# Minibinder mutations against SAUR50

The target is auxin-responsive protein SAUR50 from Arabidopsis thaliana.

Target sequence: MAIMKKTSKLTQTAMLKQILKRCSSLGKKNGGGYDEDCLPLDVPKGHFPVYVGENRSRYIVPISFLTHPEFQSLLQRAEEEFGFDHDMGLTIPCDELVFQTLTSMIR

Starting binder: PNEEEEALARVILEPARFSPRLLRQLAPALLPLFASRVLEISRDPNISEETRRELFDLYRRAIKRLKNQ

Predicted structure:
């Protein structure tokens, strides 16, 4: 109870609650007053959408791509050329065929 | 796999790897993933308390960075 504050189990419980509290406010609704940073409903957990090329074709990619240097370089170039400054999601001005080739090599 | 998610959390914490704007764009995808991992870790009977604390700290720091920028 009050005294076990020094135990590692209590500290882990407090840390867990803090982490979950921050995450539960993630998609707070329009009535709540904050901007909503929710992914579209058709995006599976562990994935995120990117919009590629002139037509902004939508690709749903796994988050594991973010640890691959080739994909990190792609994102760096995209930010240098275009920036990620608006609500339109992650826009990559890369040619669509180049994108498909690169992502097929990551697997 | 758990190793890929841990590696991602560590990459998120490296200051030069992802810009603040990129992190903001990734947060909607990463925050639910990291929260889900924290819940799995909290219930995993096969890891030591020391390992659990280290993983909580790792994900807590990554989540904080994603929420801050």
């Amino acid at each position: 109870m009050a005294i076990m504050k020094k135990t590692s189990k209590l500290t882990q419980t407090a840390m867990l609650k803090q982490i979950l509290k921050r995450c539960s406010s993630l998609g707070k609704k329009n009535g709540g007053g904050y901007d909503e940073d929710c992914l579209p409903l058709d995006v599976p957990k562990g994935h995120f959408p990117v919009y590629v090329g002139e037509n902004r074709s939508r690709y749903i990619v796994p988050i594991s791509f973010l640890t691959h240097p080739e994909f990190q370089s792609l994102l760096q170039r995209a930010e240098e050329e275009f920036g990620f400054d608006h609500d339109m999601g992650l826009t990559i001005p890369c040619d669509e065929l180049v994108f498909q080739t690169l992502t097929s090599m990551i697997r | 796999p758990n190793e890929e998610e841990e590696a991602l959390a560590r990459v998120i914490l490296e200051p030069a790897r992802f810009s603040p704007r990129l992190l903001r764009q990734l947060a909607p995808a990463l925050l639910p993933l990291f929260a889900s991992r924290v819940l799995e870790i909290s219930r995993d009977p096969n890891i030591s308390e020391e390992t659990r604390r280290e993983l909580f700290d790792l994900y807590r720091r990554a989540i904080k960075r994603l929420k801050n920028q």

All structures and binding effects described here are computed predictions rather than measurements.

## The central helix and its flanks

Binder L22 rests against target L75, F84 and L90, binder A29 grazes the area around target F48, and binder R60 meets target M15 and I19. What does L22I+A29Y+R60M do?

It is predicted to bind better and becomes the working design. In a shifted pose, Y29 covers target L39, V43, F48 and P49, I22 trades target L90 for E79, and M60 meets target Q12 and L16. The ring plausibly fills a hydrophobic patch that alanine hardly reaches, though no single mutation can take the credit.

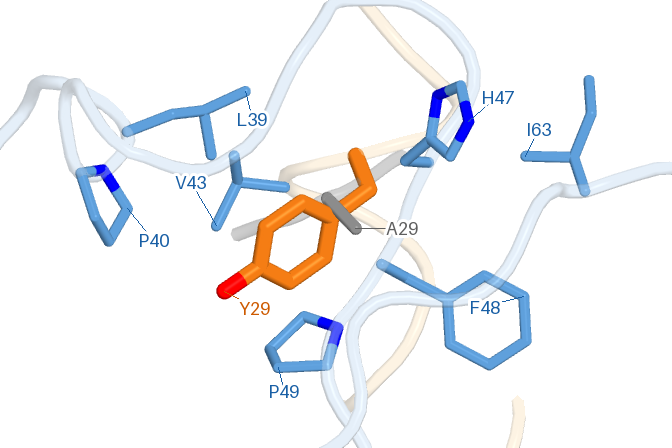
A29Y, with the old side chain gray, the new one orange, and target residues including L39, V43, F48 and P49 blue. Each close-up shows one of several predicted models, with close polar atoms joined by dashes; the discussion ignores those that don't recur across predictions.

Binder R21 touches target F84 and forms a salt bridge with D85, while binder Y29 covers the F48 patch. How does R21I+Y29L compare?

It scores below the working design. I21 keeps target F84 but loses the salt bridge, and L29 reaches only target F48. Either loss could matter, and leucine seems too small to span the patch.

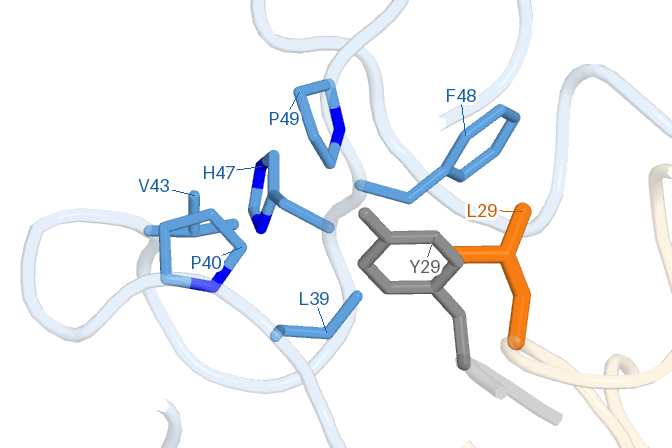
Y29L beside target L39, V43, F48 and P49.

In the binder's first loop, R17 hydrogen-bonds to target Q72, and in its third helix, F56 touches target Q12. What follows from R17Y+F56N?

The pair is computed to be unfavorable. The pose moves, Y17 only brushes target Q72 and Q76, and N56 has no lasting contact. Loosening two separate sites probably accounts for the decline.

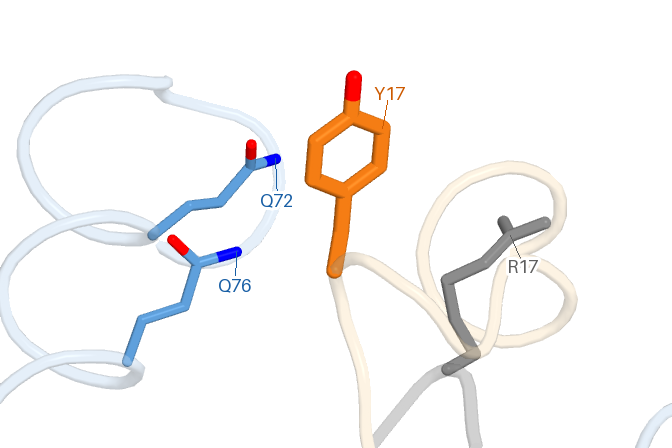
R17Y near target Q72 and Q76, with the old binder laid onto the new pose.

On the binder's central helix, L26 nestles among target F48, L66 and L90, while S36 skims target L20 and K45. How does L26M+S36W fare?

It is a far poorer predicted binder. M26 loses target L90, W36 leans on target L20, and binder L8 leaves target I63, L66 and T67. A less snug methionine or a bulky tryptophan may disturb how the neighboring helix sits.

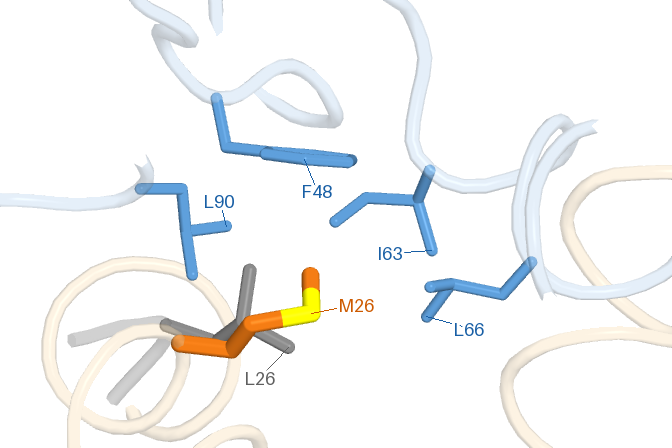
L26M among target F48, I63, L66 and L90.

What if those two positions change along with binder Y29, which lies over target L39, V43, F48 and P49, in L26W+Y29F+S36L?

This variant is predicted to bind far worse, and it cannot be placed reliably on the target. Tryptophan may overfill the space that leucine occupies, but there are no dependable contacts to check that inference against.

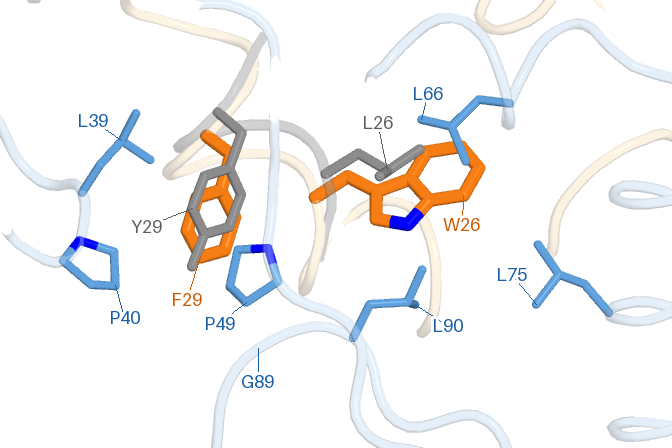
Y29F and L26W, with target L39, P49, L66 and L90.

## The first helix, the loop and the hydrophobic core

Binder L8 lies against target I63, L66 and T67, binder E14 has no regular partner, and binder R17 bonds to target Q72. What is the effect of L8K+E14R+R17K?

It is expected to reduce affinity sharply. The pose shifts, K8 scarcely reaches target T67, K17 moves to target Q76, and R14 stays free. The likeliest cause is a charge replacing leucine on a largely hydrophobic surface.

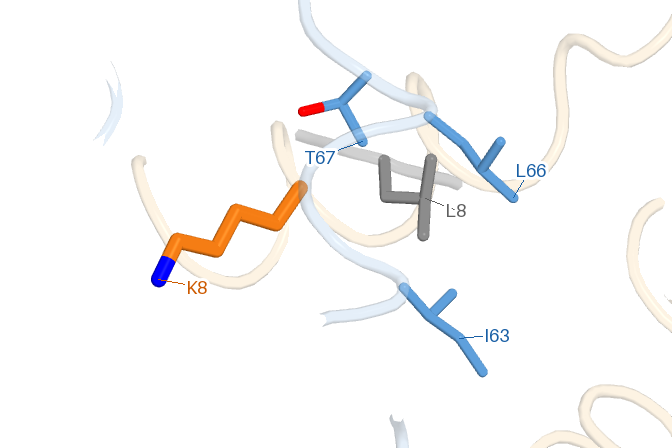
L8K beside target I63, L66 and T67.

Binder I22 contacts target L75, E79 and F84, binder L26 sits among target F48, L66 and L90, and binder L39 meets target L16 and L20. Where does I22D+L26Y+L39Y rank?

It scores far below the working design, with no trustworthy pose to interpret. On chemical grounds, aspartate should be ill suited to hydrophobic neighbors and the acidic target E79, and the tyrosines may crowd sites that fit leucine.

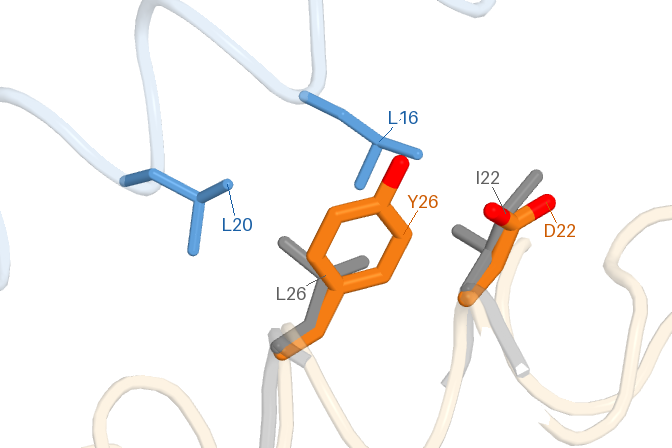
L26Y and I22D, with target L16 and L20 and the old binder laid onto the new pose.

Binder R17 has its hydrogen bond to target Q72, whereas I47, in the binder's second loop, makes no persistent contact. What does R17K+I47L change?

Predicted binding is about the same, and the pair is not kept. K17 preserves the bond to target Q72 and adds a backbone hydrogen bond to Q76, while L47 remains free. Lysine thus seems tolerated here, which points further toward L8K in the sixth round.

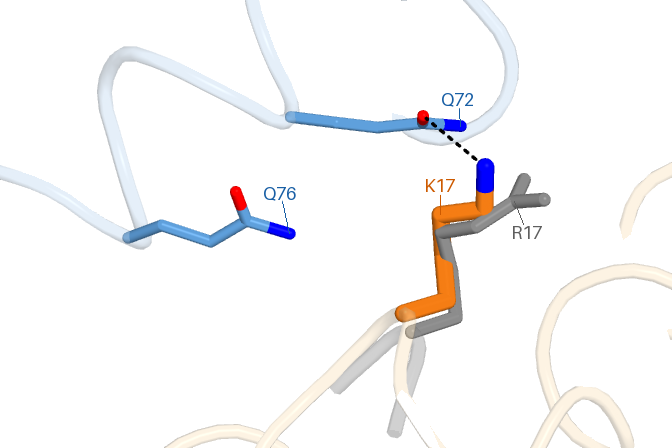
R17K beside target Q72 and Q76.

Two binder rings touch the target: F18 at target L66 and Q72, and Y29 across the F48 patch. How does F18L+Y29I turn out?

The result is a poorer predicted binder. L18 loses target L66, and I29 loses target V43 and P49. Together with the Y29L round, this suggests that a broad ring covers the patch better than a branched chain, although neither round changes position 29 alone.

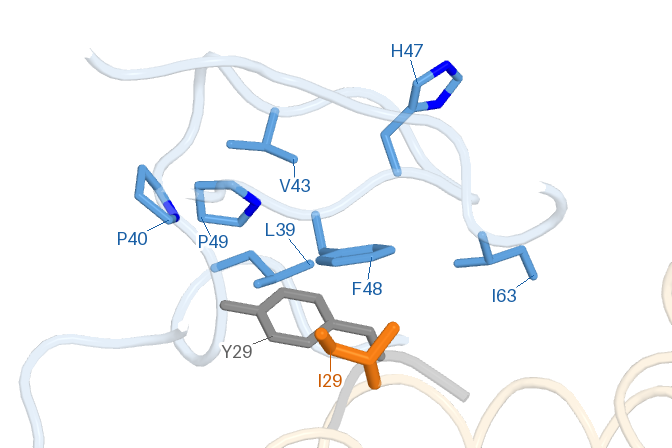
Y29I beside target L39, V43, F48 and P49.

Binder R21 pairs with target D85, binder S36 lightly touches target L20 and K45, and binder V38 meets target L16. What comes of R21I+S36V+V38L?

It scores level with the working design, which stays. I21 again keeps target F84 without the salt bridge, V36 reaches target L20, and L38 retains target L16. Unless other gains compensate, the bridge is dispensable, making Y29L the likelier liability in the second round.

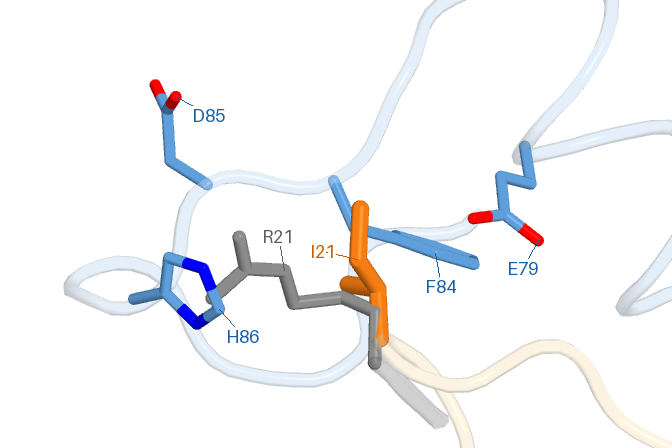
R21I near target F84 and D85.

On the binder's first helix, A7 grazes target T67 and L8 rests on target I63, L66 and T67. What happens with A7Y+L8F?

These mutations are predicted to weaken binding. Y7 settles on target T67 and F8 keeps all of leucine's partners, so local contacts do not explain the result. Elsewhere, binder R17 loses target Q72 and binder L33 loses target I63, hinting that the added bulk unsettles nearby packing.

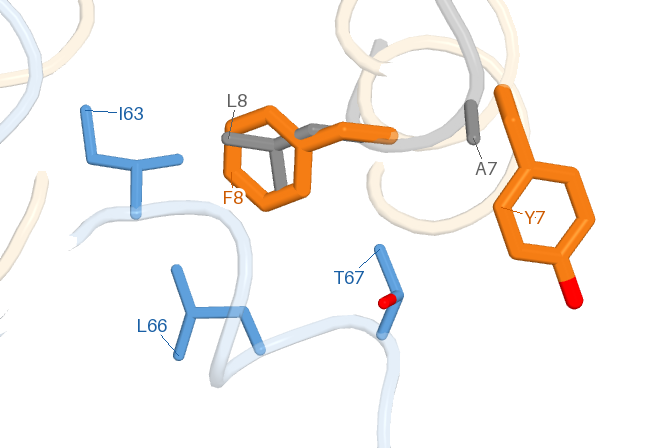
L8F and A7Y against target I63, L66 and T67.

## Around the rim of the interface

Binder R17 bonds to target Q72, and S42, late in the binder's central helix, has no stable partner. How does R17V+S42E compare?

It is computed to be slightly favorable and becomes the working design. V17 still touches target Q72 and makes a backbone hydrogen bond to Q76, while E42 forms a salt bridge with target K9. The charge pair may supply the gain, since the Q76 bond also appears with R17K, without evident benefit.

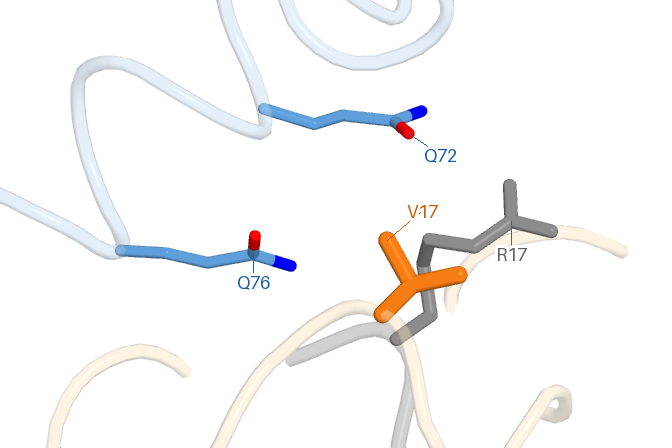
R17V beside target Q72 and Q76.

Binder L33 lies against target K45 and I63, while K64, on the binder's third helix, makes no consistent contact. What does L33V+K64Y do?

It is expected to enhance affinity slightly, and both mutations are carried forward. V33 keeps the same partners, and Y64 reaches target M15. A ring against methionine is a plausible source of the small gain, though it is not tested alone.

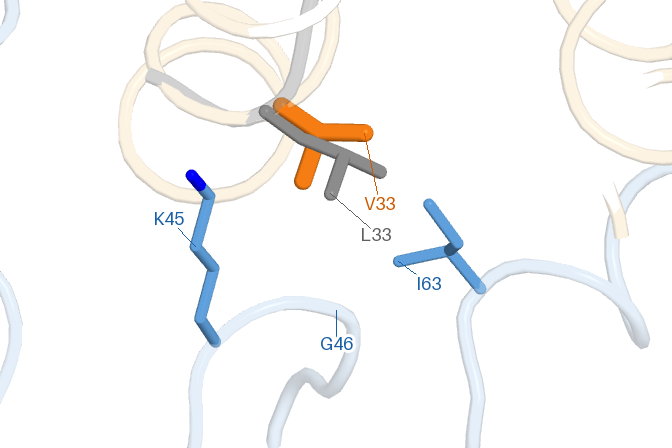
L33V beside target K45, G46 and I63.

Binder R21 bridges to target D85, binder A35 fits against target L16, I19 and L20, and binder I63 skims target M15, L16 and I19. How does R21Y+A35F+I63D fare?

Expected affinity hardly changes, and the working design stands. Y21 spreads over target F84, D85, H86 and G89, bonding to the backbone of D85 and G89. F35 keeps alanine's partners and D63 stays marginal. Binder V38 and L39 both lose target L16, which may cancel the gains.

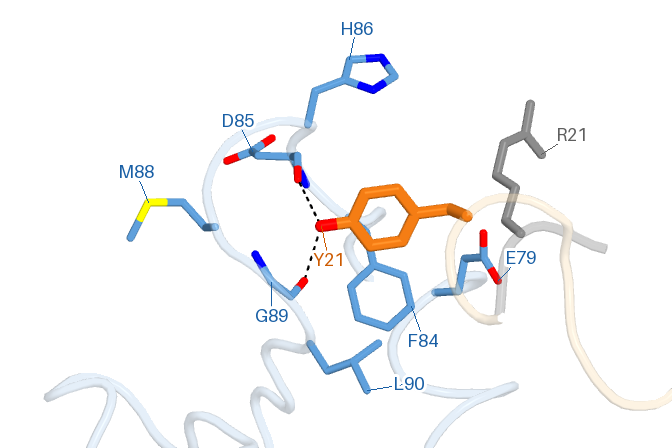
R21Y beside target F84, D85, H86 and G89.

Binder E5 has no settled contact, binder Q25 rests on target G89 and L90, and binder S36 now hydrogen-bonds to target K45. What is the effect of E5H+Q25F+S36E?

The combination is computed to be roughly neutral and is not adopted. F25 adds target F48, E36 forms a salt bridge with target K45, and H5 brushes target I63. Binder L26 loses target L90, so packing may be redistributed more than improved.

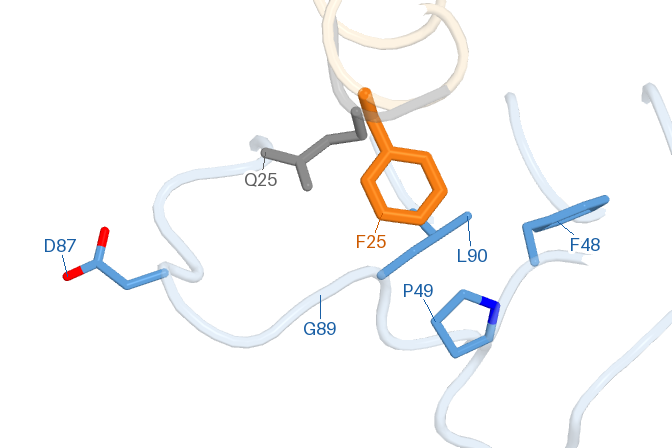
Q25F near target F48, G89 and L90.

## What SAUR50 wants from a binder

The best design carries L22I+A29Y+R60M, R17V+S42E and L33V+K64Y. It is predicted to bind far better than the start, with a confidently modelled interface.

Final binder: PNEEEEALARVILEPAVFSPRILRQLAPYLLPVFASRVLEIERDPNISEETRRELFDLYMRAIYRLKNQ

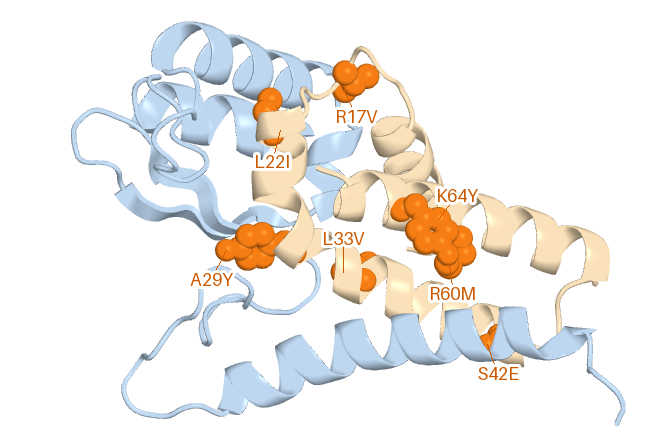
The final complex, with the target pale blue, the binder pale orange and side chains that differ from the start as orange spheres.

The predictions favor a closely fitted hydrophobic core, although each position's role is inferred from grouped mutations. They favor leucine at binder position 8 against target I63, L66 and T67, an aliphatic residue at 22 against target L75 and F84, and leucine at 26 among target F48, L66 and L90. Rings suit binder 18, against target L66 and Q72, and binder 29, where tyrosine spans the F48 patch.

At the rim, small predicted gains accompany an acid at binder 42 facing target K9 and a ring at binder 64 facing target M15, while binder 17 and 21 accept varied side chains. The predictions argue against charge at binder 8 or 22, extra bulk at 7 and 8, replacing leucine at 26, and shrinking the rings at 18 and 29.